# Fitting a minibinder to a blue copper protein

An arginine stood out at this site: it sat in a target loop, met by both acidic and hydrophobic side chains from a 72-residue minibinder. The target was a blue (type 1) copper domain-containing protein from Actinomycetota. All structures and binding changes here were computed from predicted interfaces, not measured.

Target sequence: MKRLLSFSASVALLAACGGGGTSTPAETLPTGATVIKAVQSLRFDAKTYGPFAAGDIVIGYKNEDSVRHTLIIAKDNTKVPNFKLVIGQNGAVDSGTVTLDAGTYTLLCDVPGHSNMKATLTVE

Starting binder: NLISEIRKFLNQFLENIILDLIDNIVEAEAAAAGGGETYEQGMRRKERYLRMLQPYKNRIIRRIIRIVRRLQ

Structure prediction before any mutation:
């Protein structure tokens, strides 16, 4: 009995951390943010995003796939510093603000093995 | 079956922890080096660190699965 209760408690705690159907809402994203989605077959939900006005851009990110994804921004093969979103499992959300000058950027997932997961971000 | 489902869950759970750790280490190393590293250079270090930690992840999973089998 005690061993079964320990296993049940551990499973319940992991389920709560993993977002069971009776726990935390699936998404808490800023109102009005552009929401980018990671989708099955290691892709973003569009090939292009924008154009955004130069300056502060609020980006939301939602996991609609079954594996971990990240979101980083690069220009000319250099990562834009101090910006990375992480969505660890199906239903996870993250958000952040990045300051960008006008230009064309690449959105990437930097999970090992996801190097073909790319999209274009335009800023004007 | 149950063992297969537990193994899948443990692998995903532990891999997320390991990748979060690796992300933090690689980002800190890049910042300490002055921020001139390309995303590809950082990716190669993440891949190396992930390979180094895989045996430890696999050992933890194996031990937990052995316990689960004894309780069946």
């Amino acid at each position: 009995m005690k061993r079964l209760l320990s296993f049940s408690a551990s499973v319940a705690l992991l389920a709560a951390c993993g977002g069971g159907g009776t726990s935390t809402p699936a998404e808490t994203l800023p109102t009005g943010a552009t929401v980018i989605k990671a989708v099955q077959s290691l892709r973003f939900d569009a090939k292009t995003y924008g154009p955004f006005a130069a300056g502060d851009i609020v980006i939301g990110y939602k996991n609609e796939d079954s594996v971990r994804h990240t979101l980083i921004i690069a220009k000319d093969n250099t990562k834009v510093p101090n910006f990375k979103l992480v969505i660890g499992q199906n239903g996870a959300v993250d958000s952040g603000t990045v300051t960008l000058d006008a230009g064309t950027y690449t959105l990437l997932c930097d999970v090992p093995g996801h190097s073909n997961m790319k999209a274009t971000l335009t800023v004007e | 079956n149950l063992i297969s489902e537990i193994r899948k869950f443990l692998n995903q759970f532990l891999e997320n922890i390991i990748l979060d750790l690796i992300d933090n280490i690689v980002e800190a190393e890049a910042a300490a080096a002055g921020g001139g590293e390309t995303y590809e250079q950082g990716m190669r270090r993440k891949e190396r660190y992930l390979r180094m930690l895989q045996p430890y992840k696999n050992r933890i999973i194996r031990r937990i699965i052995r316990i689960v089998r004894r309780l069946q």

That arginine, Arg68, faced the binder's first helix. The second helix lay across the target's Asp110–Pro112 loop and reached Asn77.

## p.Glu47Arg

We began on helix 2, where Glu47 rested against target Pro112. Swapped into the starting design, p.Glu47Arg did not appreciably alter predicted binding. Arginine leaned on the same proline, suggesting that this contact cared little about charge. Glutamate stayed.

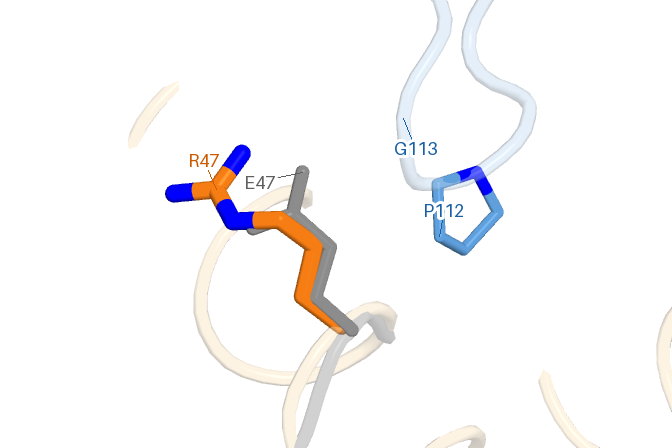
The p.Glu47Arg substitution, with the old side chain gray, the new one orange, and target Pro112 and Gly113 blue. Only one of the repeated predictions is pictured each time, with dashes for its possible hydrogen bonds; a bond that most other predictions lack is treated as absent in the text.

## p.Phe9Val

Phe9, on helix 1, had no steady partner on the target. For p.Phe9Val, the binding prediction was essentially unchanged. Valine found no partner either, so the position probably lay outside the interface, and the substitution was set aside.

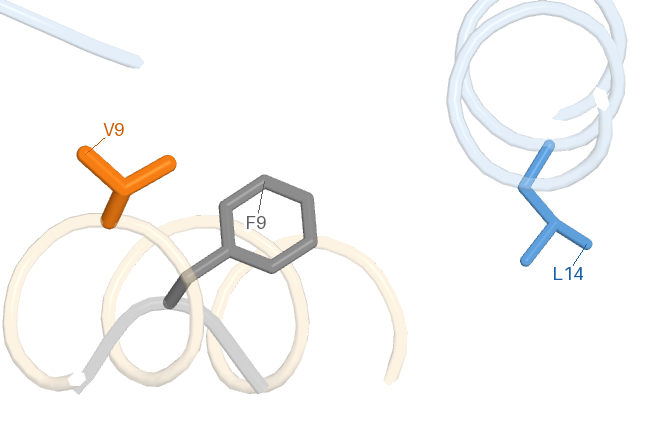
The p.Phe9Val substitution with target Leu14.

## p.Asp20Val/p.Glu47Phe

Asp20, on helix 1, formed a salt bridge with target Arg68, while binder Glu47 touched target Pro112. Introducing valine and phenylalanine, respectively, lowered predicted binding. The variant could not be placed confidently. Losing the salt bridge was a plausible cause, although either substitution could have been responsible.

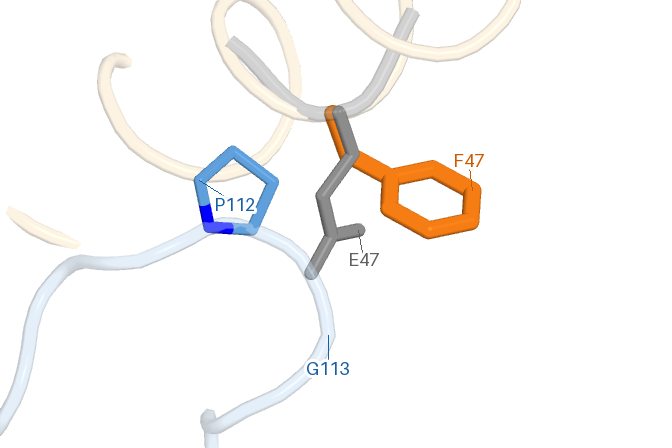
The p.Glu47Phe substitution with target Pro112 and Gly113.

## p.Glu27Asp

Glu27, on helix 1, sat near another negative charge, target Asp110. Swapped into the current lead, still the starting design, the shorter aspartate impaired modelled binding. No reliable pose emerged, and the contacts did not explain why so conservative a change mattered.

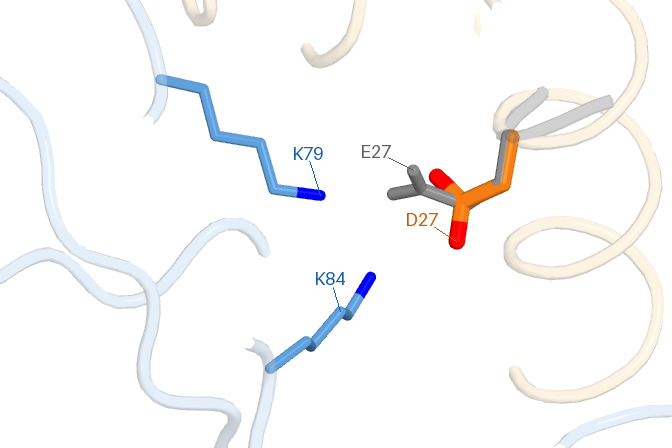
The p.Glu27Asp substitution with target Lys79 and Lys84.

## p.Leu21Phe/p.Gly42Glu

Neither Leu21 on helix 1 nor Gly42 on helix 2 touched the target consistently. With phenylalanine and glutamate in their places, the binding prediction improved, and this variant became the current lead.

Glu42 formed a salt bridge with target Lys79, while Phe21 made no steady contact. The new charge pair was the likelier explanation, but neither substitution was tested alone.

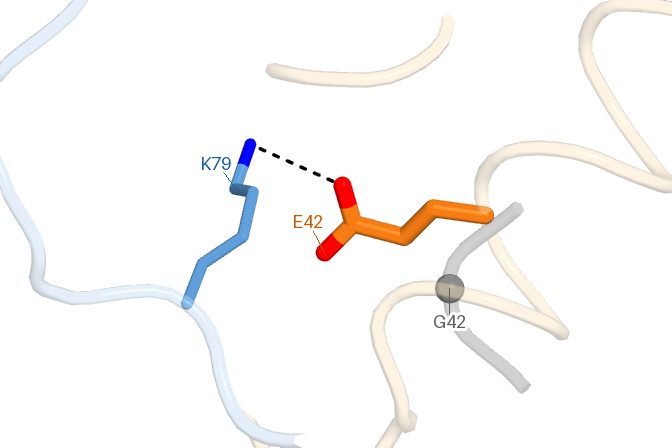
The p.Gly42Glu substitution with target Lys79.

## p.Asp20Val/p.Glu42Gln

The binder's Asp20 and Glu42 paired with target Arg68 and Lys79, respectively. Introducing valine and glutamine lowered predicted binding. Each only grazed the former partner, and binder Asn16 lost its hydrogen bond to the backbone of target Gly88. Since glutamine is about the size of glutamate, the fading Lys79 contact suggested a need for charge there.

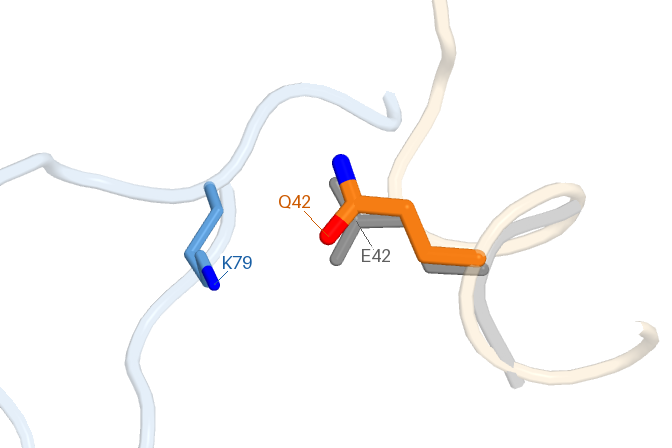
The p.Glu42Gln substitution with target Lys79.

## p.Asp23Val

Asp23, on helix 1, formed salt bridges with target Arg68 and Lys84, but also lay near the like-charged Asp110. Swapped into the current lead, valine impaired computed binding and left the pose uncertain. Attraction to the basic residues apparently outweighed any repulsion from the neighbouring acid.

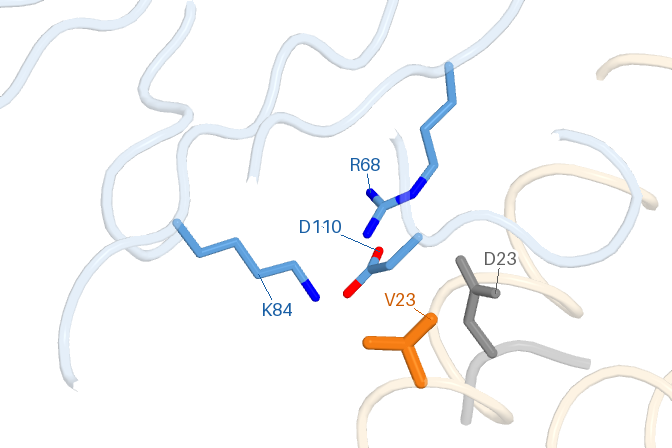
The p.Asp23Val substitution with target Arg68, Lys84 and Asp110.

## p.Asn16Gln/p.Leu19Tyr

On helix 1, Asn16 hydrogen-bonded to the backbone of target Gly88, and Leu19 lay against target Arg68 and Pro112. For the glutamine and tyrosine pair, the prediction was weaker binding than the current lead's.

Yet Gln16 kept the backbone bond and added one to Arg68, while Tyr19 retained leucine's partners and reached target Val111. These contacts did not explain the loss; perhaps the larger side chains fitted with some strain.

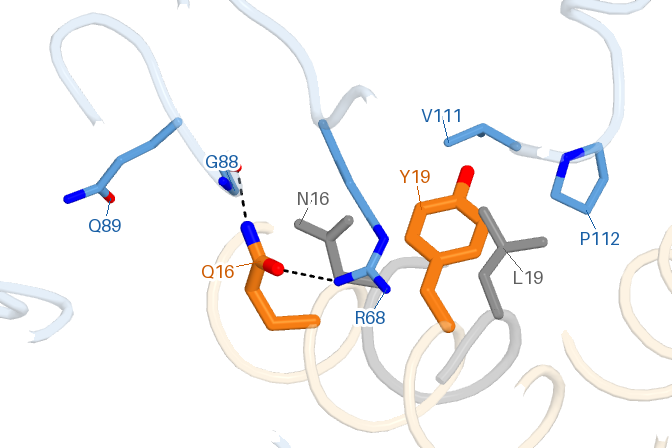
The p.Asn16Gln/p.Leu19Tyr substitutions with target Arg68, Gly88, Val111 and Pro112.

## p.Leu19Trp/p.Thr38Leu

Here binder Leu19, against target Arg68 and Pro112, changed together with Thr38, a binder loop residue touching target Asn77. Introducing tryptophan and leucine sharply lowered predicted binding, and no dependable pose remained. Tryptophan may have been too bulky for leucine's space, though the loop substitution could also have contributed.

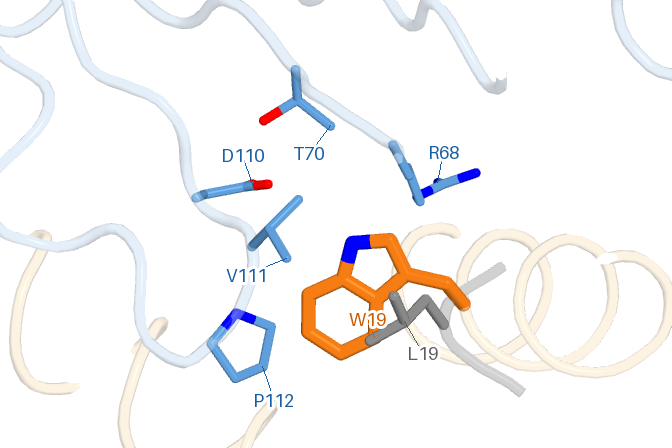
The p.Leu19Trp substitution with target Arg68, Thr70 and Asp110 through Pro112.

## p.Gln12Leu

Gln12, on helix 1, brushed target Ser66, Gly88 and Gln89. Swapped into the current lead, leucine boosted predicted binding and was carried forward. Its contacts remained light but extended to target Val67 and Arg68. A nonpolar side chain plausibly suited the valine better than an amide had.

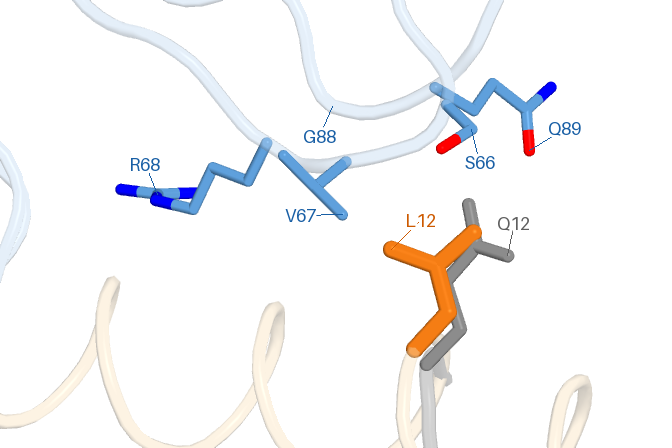
The p.Gln12Leu substitution with target Ser66, Val67, Arg68, Gly88 and Gln89.

## p.Leu19Lys/p.Asp20Ala

Binder Leu19 touched target Arg68 and Pro112, and its neighbour Asp20 paired with that arginine. With lysine and alanine, the binding prediction weakened relative to the current lead.

The binder shifted. Lys19 met target Val111 and Pro112, hydrogen-bonding to the proline's backbone, while Ala20 simply rested on Arg68. Removing an acid and adding a positive charge near an arginine probably cost more than the new contacts returned.

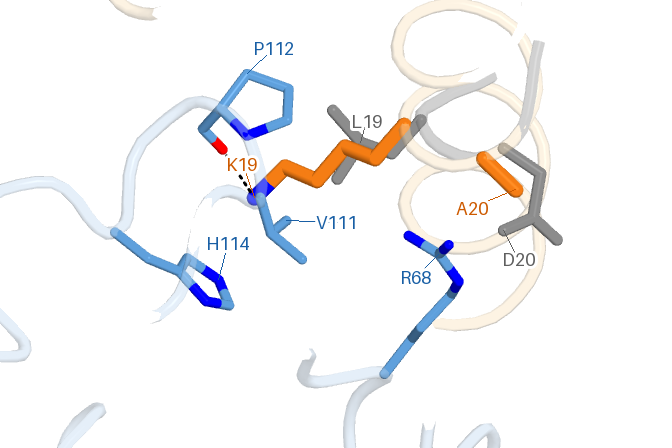
The p.Leu19Lys/p.Asp20Ala substitutions with target Arg68, Val111, Pro112 and His114.

## p.Asp23Met/p.Met43Gln

Binder Asp23 bridged target Arg68 and Lys84, while Met43, on helix 2, lay over target Asp110 and Val111. Introducing methionine at 23 and glutamine at 43 greatly lowered modelled binding.

Gln43 hydrogen-bonded to the Asp110 backbone, but Met23 made only glancing contacts, and binder Asn16 lost its hydrogen bonds to target Arg68 and Gly88. Together with p.Asp23Val, this pointed to the missing acid, without clearing p.Met43Gln.

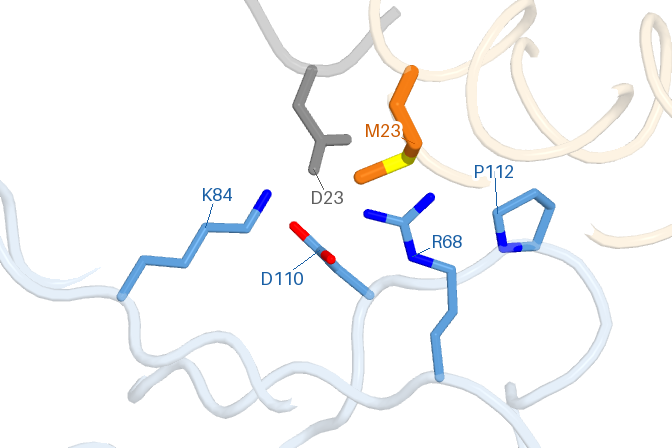
The p.Asp23Met substitution with target Arg68, Lys84, Asp110 and Pro112.

## p.Ile60Leu

Ile60, on helix 2, had no lasting target contact. Swapped into the current lead, leucine left predicted binding about the same and was not kept. It too stayed clear of the target, which likely explained the indifference.

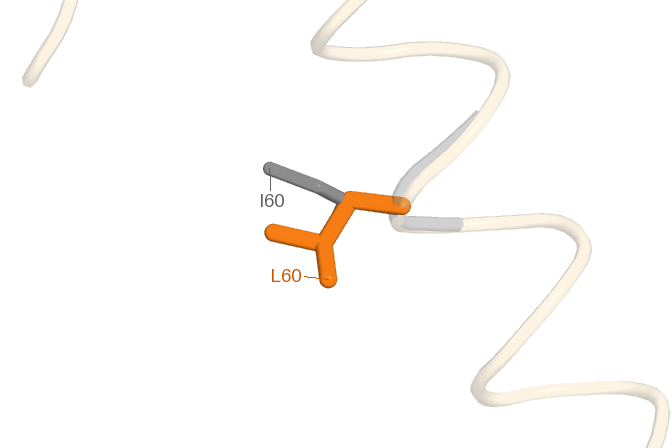
The p.Ile60Leu substitution, with no target residue near enough to draw.

## p.Glu42Trp/p.Lys46Ser

On helix 2, Glu42 paired with target Lys79, and Lys46 paired with target Asp110 while lying near the positive Lys84. For tryptophan and serine, the prediction was weaker binding.

In a shifted pose, Trp42 lay against Lys79 and Asp110 and hydrogen-bonded to the latter, while Ser46 had no steady partner. The indole's contacts apparently could not replace the salt bridges.

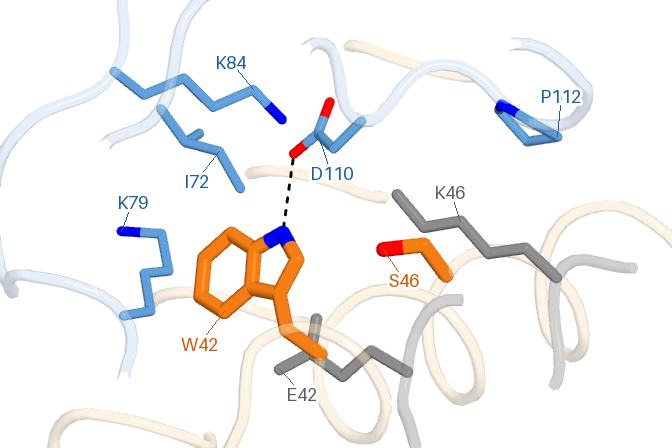
The p.Glu42Trp/p.Lys46Ser substitutions with target Ile72, Lys79, Lys84, Asp110 and Pro112.

## p.Asn24Ile/p.Leu50Tyr

Asn24, on helix 1, had no regular target partner, and Leu50, on helix 2, touched target Pro112. Introducing isoleucine and tyrosine greatly raised predicted binding, and both entered the current lead.

Tyr50 rested on Pro112, which binder Lys46 now touched too, while Ile24 stayed off the interface. Aromatic rings often pack well against proline, and isoleucine may have steadied the helix, but their contributions could not be separated.

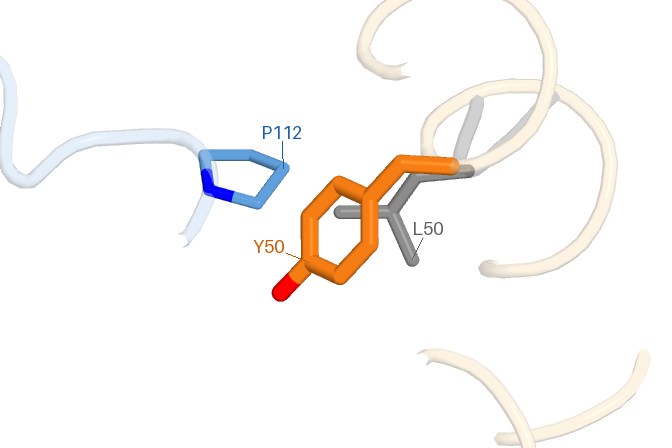
The p.Leu50Tyr substitution with target Pro112.

## p.Leu12Phe/p.Tyr39Ala

By now, binder Leu12 sat against target Val67 and Gln89. Tyr39, on helix 2, touched target Ile72, Asn77, Leu108 and Asp110, and shared a backbone hydrogen bond with Asn77. Swapped into the current lead, phenylalanine and alanine impaired predicted binding.

The pose moved: Phe12 merely skimmed target Gly88, and Ala39 kept only the backbone bond. Lost aromatic packing at 39, extra bulk at 12, or both could have been responsible.

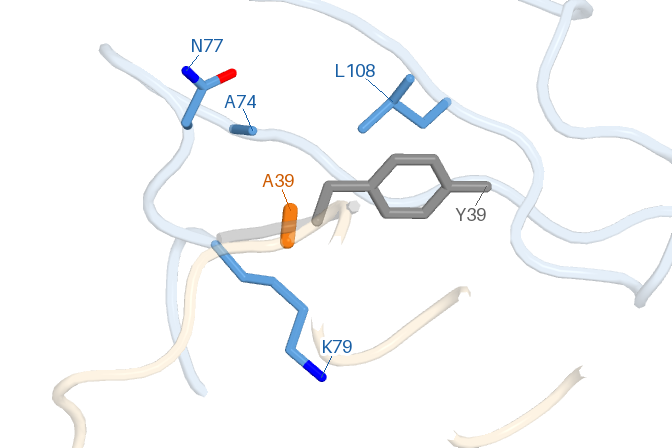
The p.Tyr39Ala substitution with target Ala74, Asn77, Lys79 and Leu108.

## What the target asked of a binder

The best design carried p.Gln12Leu/p.Leu21Phe/p.Asn24Ile/p.Gly42Glu/p.Leu50Tyr. It had a confidently modelled interface and was predicted to bind far better than the start.

Final binder: NLISEIRKFLNLFLENIILDFIDIIVEAEAAAAGGGETYEQEMRRKERYYRMLQPYKNRIIRRIIRIVRRLQ

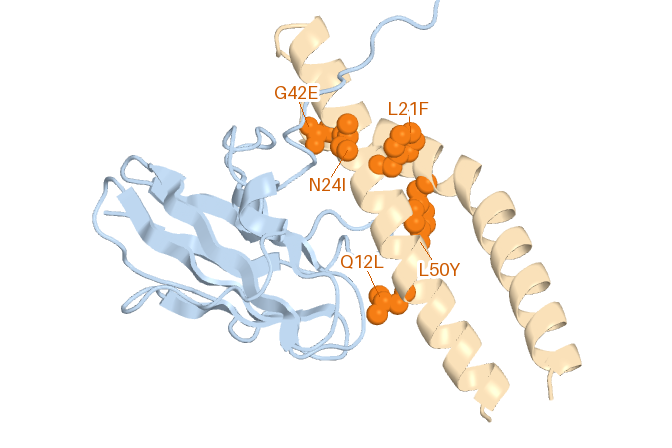
The final complex, with the target pale blue, the binder pale orange and the substituted side chains as orange spheres.

The predictions favored matched charges: binder aspartates at 20 and 23 for target Arg68, the latter also serving Lys84, glutamate at 42 for Lys79, and lysine at 46 for Asp110. Around these, they favored binder Leu12 beside target Val67, Asn16 at the Gly88 backbone, Leu19 against Arg68 and Pro112, Tyr39 over Ile72 and Leu108, Met43 on Asp110, and Tyr50 on Pro112. Most of these preferences rested on paired substitutions, and binder Phe21 and Ile24 may have helped indirectly.

The changes to avoid, by these predictions, were removing the binder's salt-bridging charges, enlarging or charging position 19, stripping the ring from 39, and shortening Glu27. New contacts alone did not guarantee better predicted binding.